# Side-chain changes in a nanobody against an (S)-ureidoglycine aminohydrolase cupin domain-containing protein

The nanobody covers a patch of β-strands and an adjoining proline-rich loop on its target, an (S)-ureidoglycine aminohydrolase cupin domain-containing protein. The strands present charged, polar and aromatic side chains, while the loop offers backbone groups and nonpolar surface.

Target sequence: MPLERIRLDDDSSFTAPTPVGAPLGQPVAHACTAGHRNVPDGKGSTGVWECSPGQFRRQVMEAEYSYIVSGEGSFTPDDGETIEFRAGDALYFTANTQGTWTIRQAVRKTYLILG

Starting nanobody: EVQLVESGGGLVQPGGSLRLSCAASGFTFSDFWMSWVRQAPGKGLEWVATIYSKDDDADYVDSVQGRFTISRDNAKKSLYLQMNSLRAEDTAVYYCARLVDEYESYFTDPGKRGQGTLVTVSS

Co-folded model of the target and the binder:
């Protein structure tokens, strides 16, 4: 597989925003992605994600490394302490993490899901 | 391949009840959170309820809270929606959806949901 570049600042490449799949209360966050694609061995994926403010549940099936391009919020694992994050932070989720996003300012992040 | 097949829809009077079923195959059903979504005539898709894989806990859209119950049977790879006290505004095609993660949207990817079952609430 040759080198691929992922533009983190290309606003025109995002899908239309849709409601998140497990919202909690109001406002209901809406998310979209740009450039979602499988990695070469077919077991992981990468891309760019944007999400508007809201609180919602998340199921992390495979380990994930993410970098926060803009925005801020927190993630609260079901069995752990809340982690605050902002632009410039990276997040590492172990496989089988379950928890809750709280997005306070719209987030853009790039992610690598490890298969 | 992932397959989701809904059944149990029909015509029912206001105040009545229906139970929807969804048969799932092609993935490890017990690992995934599952959702019901619906599409009323002339409207977009609306999230209805999600059931989680751990503890079988669930969340519901406000308009159905207390009237609808989502449940699952992991051994039968089946998802259910018990709908009580039905109202005319519940009229919709109901879809079973596998909730993968925030990076794939079941609203824009038909492969993430079944073909649907029609519920009509009318006198």
């Amino acid at each position: 597989m040759p080198l691929e570049r992922i533009r983190l600042d290309d606003d025109s490449s995002f899908t239309a925003p849709t409601p998140v799949g497990a919202p909690l209360g109001q406002p209901v966050a809406h998310a979209c992605t740009a450039g979602h694609r499988n990695v070469p061995d077919g077991k992981g994926s990468t891309g760019v994600w944007e999400c508007s403010p809201g609180q919602f549940r998340r199921q992390v099936m495979e380990a994930e490394y993410s970098y926060i391009v803009s925005g801020e919020g927190s993630f609260t694992p079901d069995d752990g302490e809340t982690i605050e994050f902002r632009a410039g932070d990276a997040l590492y989720f172990t496989a089988n993490t379950q928890g809750t996003w709280t997005i306070r300012q719209a987030v853009r992040k790039t992610y690598l899901i490890l298969g | 391949e992932v397959q989701l097949v809904e059944s149990g829809g029909g015509l029912v009077q206001p105040g009545g009840s229906l139970r929807l079923s969804c048969a799932a195959s092609g993935f490890t059903f017990s690992d995934f959170w599952m959702s019901w979504v619906r599409q009323a005539p002339g409207k977009g898709l609306e999230w209805v309820a999600t059931i989680y894989s751990k503890d079988d806990d669930a969340d519901y859209v406000d308009s159905v809270q207390g009237r609808f119950t989502i449940s699952r049977d992991n051994a039968k790879k089946s998802l259910y929606l018990q709908m009580n006290s039905l109202r005319a505004e519940d009229t919709a095609v109901y879809y079973c959806a596998r909730l993968v993660d925030e990076y794939e949207s079941y609203f824009t990817d038909p492969g993430k949901r079944g073909q649907g079952t029609l519920v009509t609430v009318s006198s």

All structures and binding effects here are computed, so however reasonable they look, none has been measured. Numbering is sequential along each chain and follows no antibody scheme. Each step is compared with the baseline, the best design so far, and its changes are carried forward only where stated.

## W33L and S53H

With W33L and S53H, predicted affinity falls sharply. In the baseline, Trp33 of CDR1 lies against target Arg57, Arg58, Gln59 and Gln98, and Ser53 of CDR2 hydrogen-bonds to target Gln59. The variant cannot be placed reliably. Loss of the broad indole ring is a plausible cause, although histidine may contribute.

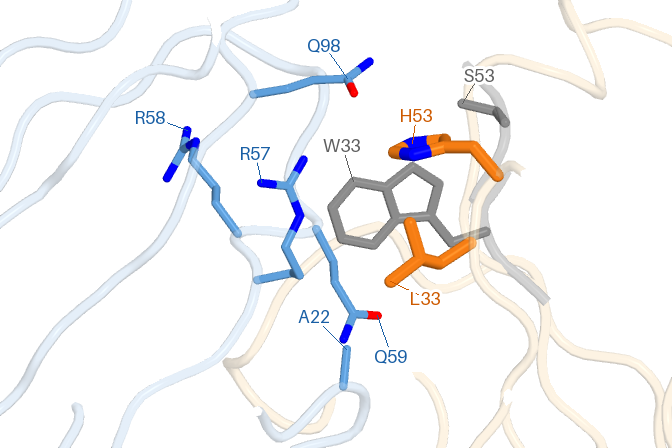
W33L and S53H near target Arg57, Gln59 and Gln98, with old side chains gray, new ones orange and target residues blue. Here and below, any dashes link polar atoms that lie close in one sampled model; the text follows the consensus of the predictions, so the two can differ.

## D101G and E102D

D101G and E102D, both in CDR3, leave predicted affinity about level. Binder Asp101 only grazes target Ile113, but Glu102 contacts target Trp49 and Trp101 and forms a salt bridge with Arg58. Neither replacement holds a steady contact, so the contacts do not explain the tolerance.

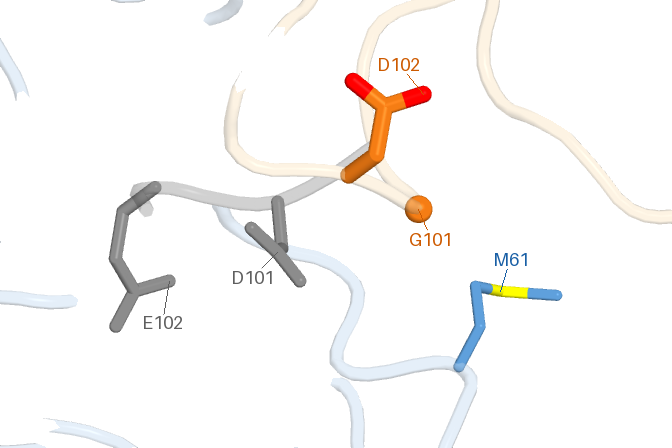
D101G and E102D near target Met61, with the old binder overlaid on the new pose.

## F32M and L99M

Predicted affinity rises with F32M and L99M, and both enter the baseline. The methionines keep their predecessors' partners, target Met61 for position 32 and target Gly21 for position 99. A flexible, unbranched chain may fit better at either site, but this step cannot say which.

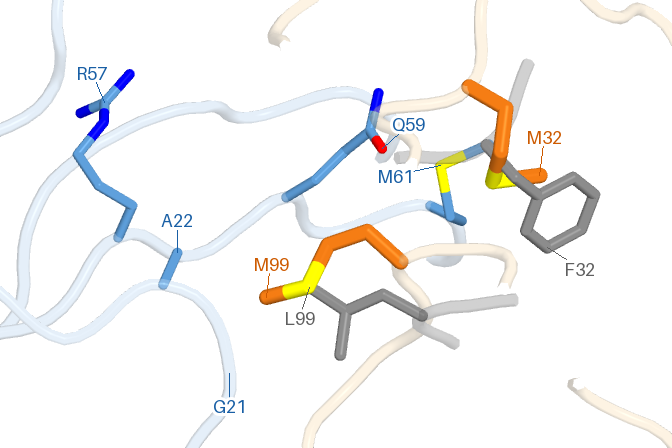
F32M and L99M near target Gly21, Ala22 and Met61.

## E102D and F107K

Pairing E102D with F107K makes little difference to predicted affinity. Binder Asp102 keeps the salt bridge to target Lys109, loses the one to Arg58 and sits near the like-charged Glu64. Binder Lys107 trades packing against target Thr18 and Pro19 for a hydrogen bond to Thr18. Gains and losses may cancel.

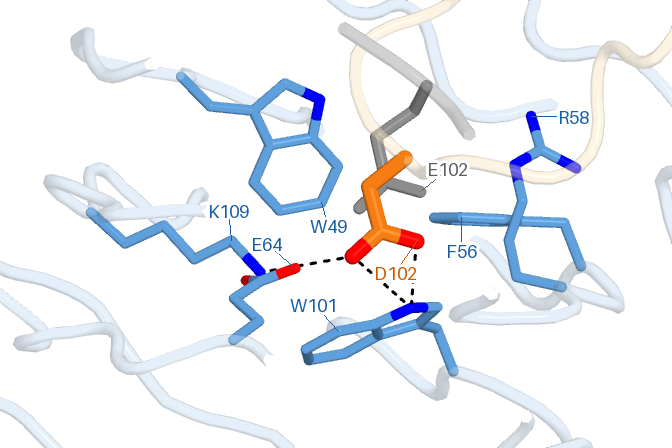
E102D among target Trp49, Arg58, Glu64 and Lys109.

## D101N and Y106S

D101N with Y106S lowers predicted affinity. Both original residues touch the target only lightly. Binder Asn101 has no stable partner, Ser106 hydrogen-bonds to target Thr18, and binder Phe107 moves from target Thr18 to Gly21. Either the lost charge or the lost ring could be responsible.

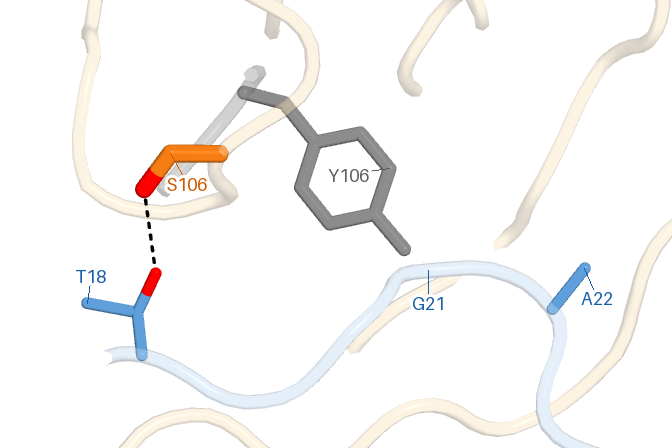
Y106S near target Thr18, Gly21 and Ala22.

## D59R

D59R brings a large fall in predicted affinity. Binder Asp59 merely brushes target Leu24, whereas arginine rests against it, and binder Glu102 loses its salt bridge to target Lys109. The longer, oppositely charged side chain may disturb how the nanobody sits.

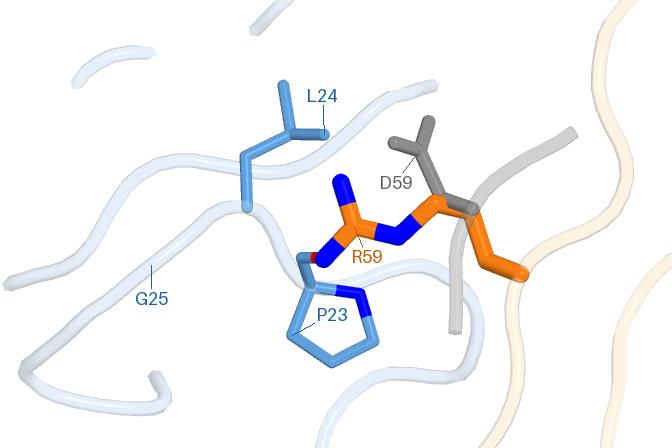
D59R beside target Pro23, Leu24 and Gly25.

## D101H

Predicted affinity falls with D101H. Histidine packs against target Ile113, where aspartate only skims Arg58, Gln59 and Ile113. The added contact may not repay the extra bulk or the loss of negative charge near the arginine.

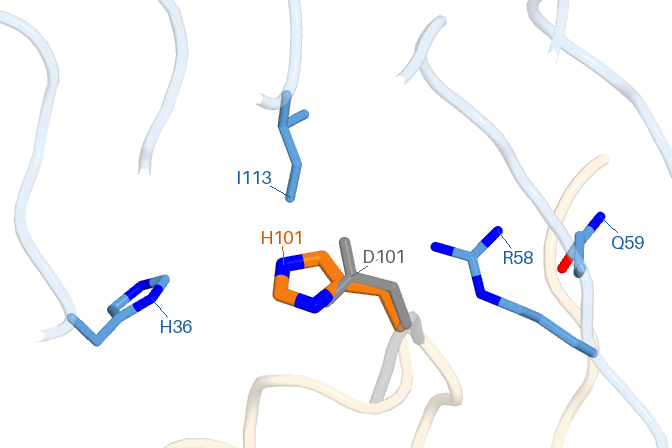
D101H near target Arg58, Gln59 and Ile113.

## W33H and E102Y

Together, W33H and E102Y cut predicted affinity steeply. They remove the binder's indole from target Arg57 to Gln59 and its carboxylate from target Arg58 and Lys109. No dependable binding arrangement emerges, and the two effects cannot be separated.

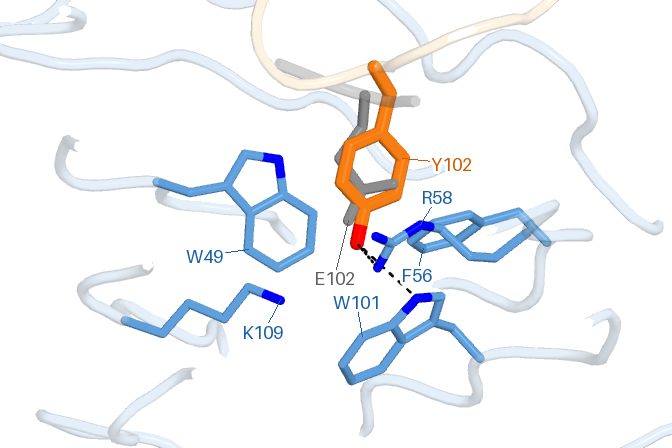
E102Y with target Trp49, Arg58 and Lys109.

## W33T and Y103M

With W33T and Y103M, predicted affinity falls far below the baseline. Binder Thr33 hydrogen-bonds to target Gln59 but lacks tryptophan's packing. Binder Met103 retains some of tyrosine's packing, without its hydrogen bonds to target Glu64 and Lys109. Both aromatic residues may supply surface that smaller ones cannot.

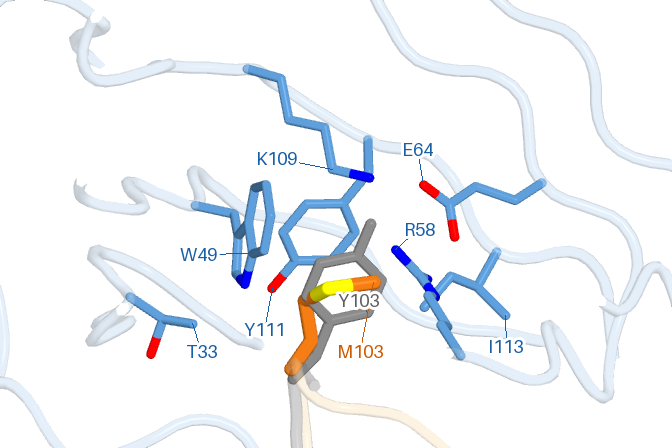
Y103M among target Trp49, Glu64, Lys109 and Tyr111.

## Y52E and S53D

Predicted affinity holds roughly steady with Y52E and S53D. Binder Glu52 replaces packing against target Arg57 with a salt bridge, and Asp53 hydrogen-bonds to target Gln98. Binder Glu102 meanwhile loses its bonds to target Trp101 and Lys109, perhaps offsetting these gains.

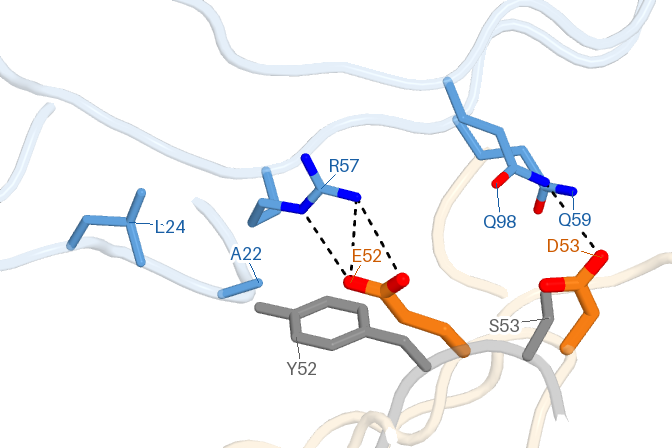
Y52E and S53D near target Arg57, Gln59 and Gln98.

## W33Y

W33Y alone sends predicted affinity sharply down. Tyrosine keeps the same packing partners and the backbone hydrogen bond to target Gln59, and even adds a bond to target Asp78. These contacts do not account for the fall; the larger indole may simply fit this surface more closely.

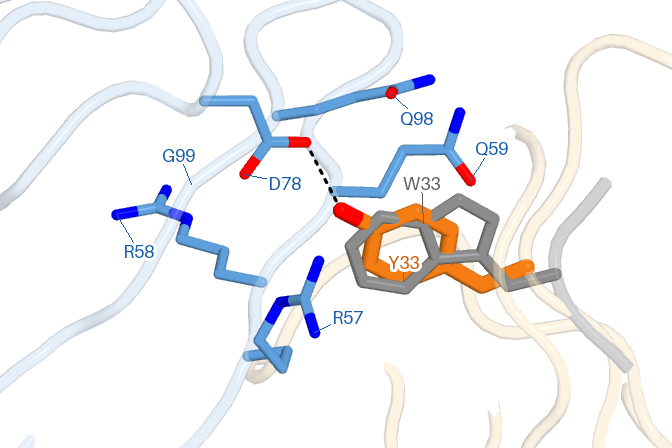
W33Y among target Arg57, Gln59, Asp78 and Gln98.

## M99E and E102R

A fall in predicted affinity follows M99E and E102R. Binder Glu99 largely loses methionine's contact with target Gly21. Binder Arg102 pairs with target Glu62 instead of Arg58 and Lys109, whose positive charges would be expected to repel it. Either change could carry the cost.

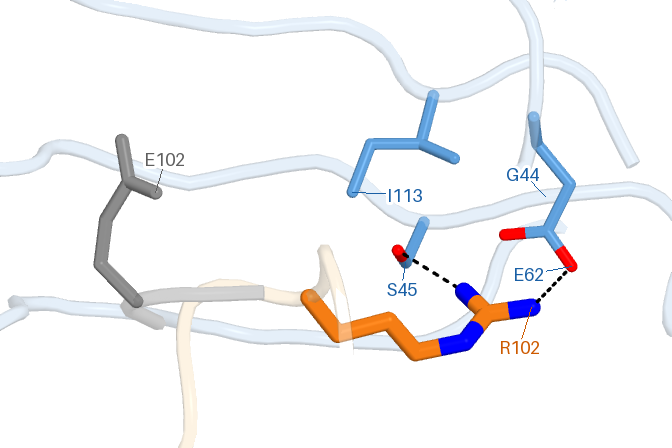
E102R near target Glu62 and Ile113, with the old binder overlaid on the new pose.

## M32F

M32F raises predicted affinity and joins the baseline. The restored phenylalanine lies against target Met61 as methionine does, possibly with a favorable sulfur–aromatic interaction, and binder Asp101 gains a salt bridge to target Arg58. The baseline now differs from the start only by L99M, which marks that as the helpful change in the earlier pair.

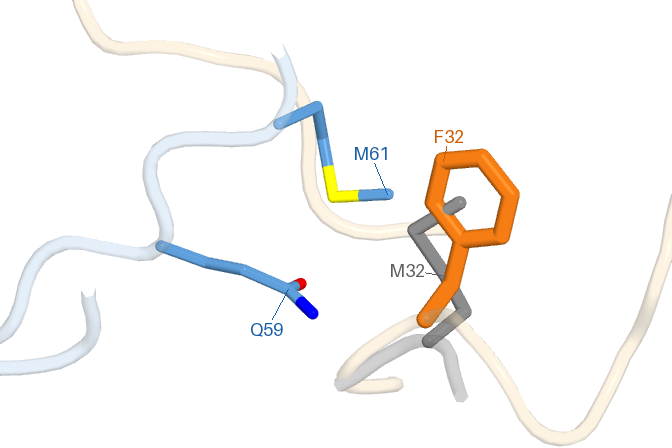
M32F beside target Gln59 and Met61.

## S53T and F107Q

With S53T and F107Q, predicted affinity rises, and both are kept. Binder Thr53 preserves serine's hydrogen bond to target Gln98. Binder Gln107 contacts target Thr18 as well as phenylalanine's partner, Pro19. Wider coverage of the loop may help, but neither change is tested alone.

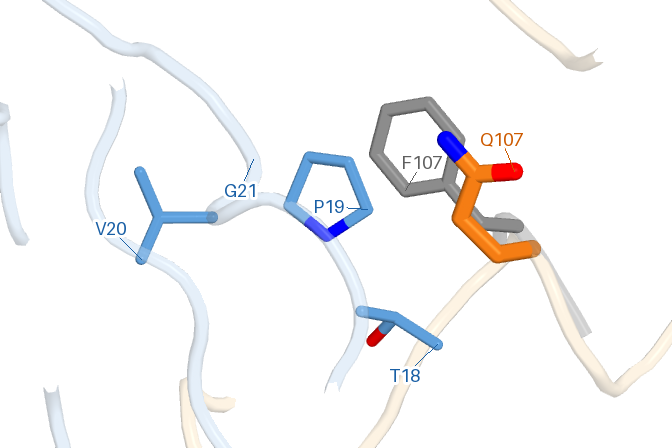
F107Q along target Thr18, Pro19, Val20 and Gly21.

## E102D and Y103E

Predicted affinity drops steeply with E102D and Y103E. Binder Asp102 holds on only to target Arg58, and binder Glu103 only to target Tyr111. Since E102D is tolerated in earlier pairs, Y103E is the likelier cause: it removes the ring and brings negative charge to a site containing target Glu64.

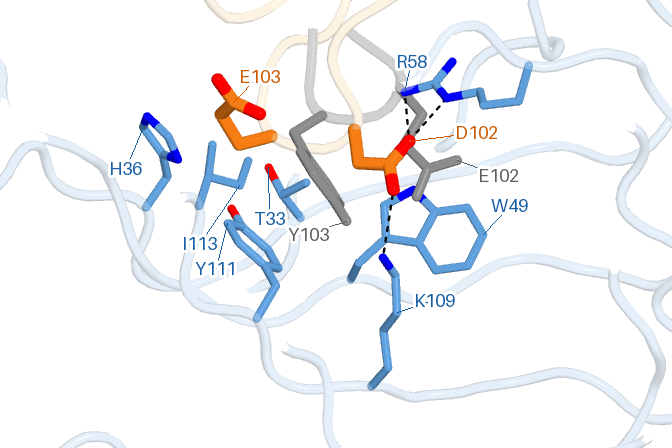
E102D and Y103E near target Trp49, Arg58, Lys109 and Tyr111.

## D59G and Y103L

The combination of D59G and Y103L reduces predicted affinity. Binder Gly59 gives up the contact with target Leu24. Binder Leu103 still meets target Thr33, Trp49, Tyr111 and Ile113 but loses tyrosine's hydrogen bonds to Arg58, Glu64 and Lys109. Nonpolar packing alone may be insufficient there, though the glycine clouds that inference.

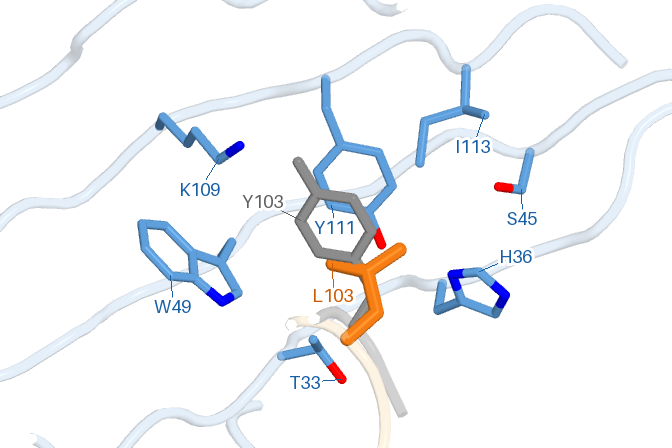
Y103L among target Thr33, Trp49, Tyr111 and Ile113.

## E102Q and S105P

Under E102Q and S105P, predicted affinity falls. The nanobody shifts, and its neutral Gln102 retains none of glutamate's contacts. Binder Pro105 exchanges serine's hydrogen bond to target Thr18 for packing against Tyr111 and Ile113. Lost salt bridges, a constrained backbone or both may reposition CDR3.

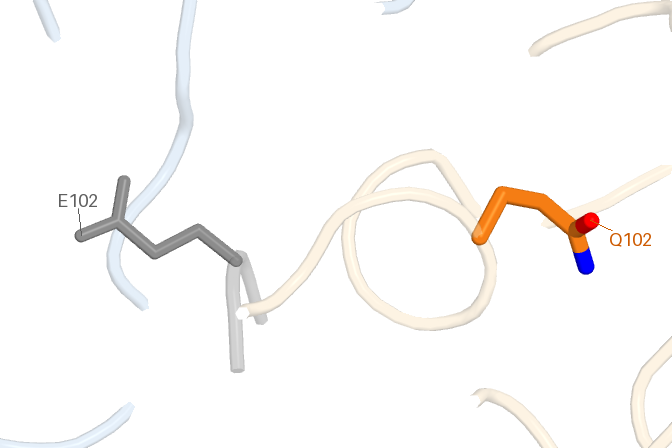
E102Q, with the old binder overlaid on the new pose.

## D59Y

D59Y lowers predicted affinity greatly. Tyrosine contacts target Leu24 just as aspartate does in this baseline, so the contacts offer no explanation. Taken with D59R, the result suggests that binder position 59 disfavors bulk or benefits from negative charge.

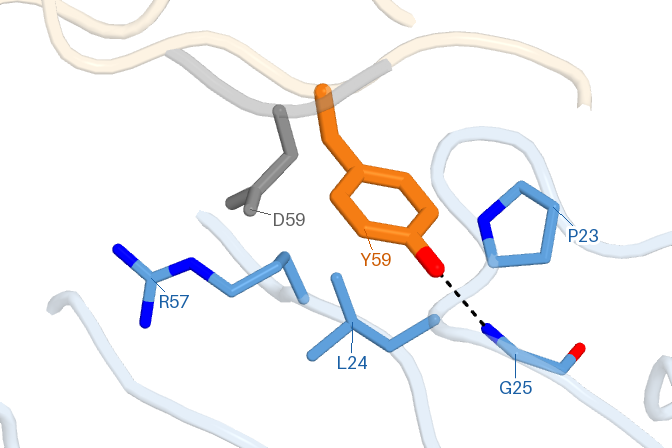
D59Y near target Pro23, Leu24 and Arg57.

## D101E

Predicted affinity falls heavily with D101E. Where aspartate makes only glancing contact, binder Glu101 forms a backbone hydrogen bond with target Arg58. However, binder Tyr103 loses its bond to that arginine, and binder Tyr106 its bond to the target Gly21 backbone. With charge conserved, the extra length probably unsettles neighboring CDR3 residues.

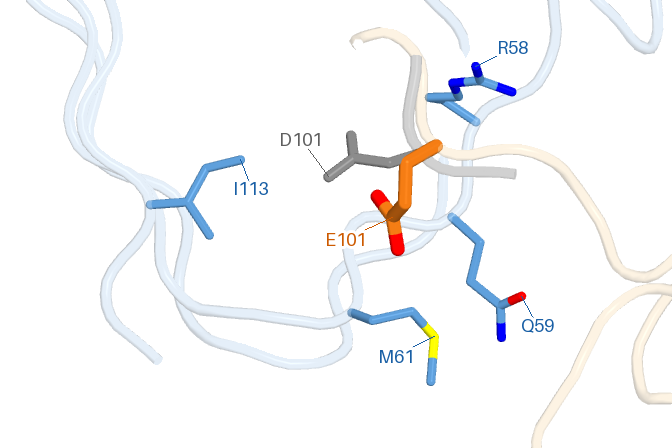
D101E near target Arg58, Gln59 and Ile113.

## The design with S53T, L99M and F107Q

The best design overall carries S53T, L99M and F107Q. Its predicted affinity is far above that of the start, and its interface is modelled with confidence.

Final nanobody: EVQLVESGGGLVQPGGSLRLSCAASGFTFSDFWMSWVRQAPGKGLEWVATIYTKDDDADYVDSVQGRFTISRDNAKKSLYLQMNSLRAEDTAVYYCARMVDEYESYQTDPGKRGQGTLVTVSS

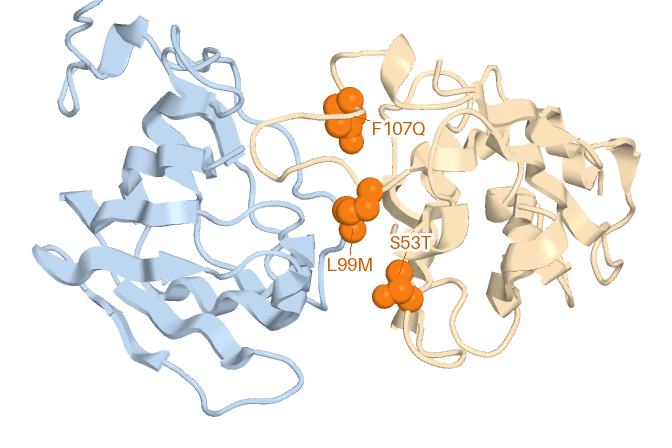
The final complex, with the target pale blue, the binder pale orange and side chains that differ from the start as orange spheres.

## What the target wants from a binder

The predictions favor two aromatic anchors on the strands. Binder Trp33 covers target Arg57 to Gln59 and Gln98, and even tyrosine substitutes poorly. Binder Tyr103, changed only in pairs, appears to need both its ring, against target Trp49, Tyr111 and Ile113, and its hydroxyl, near Glu64 and Lys109. Beside it, an acidic residue at binder position 102 suits target Arg58 and Lys109, with aspartate sometimes tolerated.

Around these anchors, the models prefer binder Phe32 against target Met61 and binder Met99 against the target loop at Ala22. Binder Thr53 and Gln107 are favored as a pair, meeting target Gln98 and the Thr18–Pro19 segment, respectively.

The predictions argue against shrinking either anchor, removing the acid at binder position 102, or putting larger residues in place of binder Asp59 and Asp101. An added contact is no guarantee of higher predicted affinity, particularly when established bonds elsewhere are lost.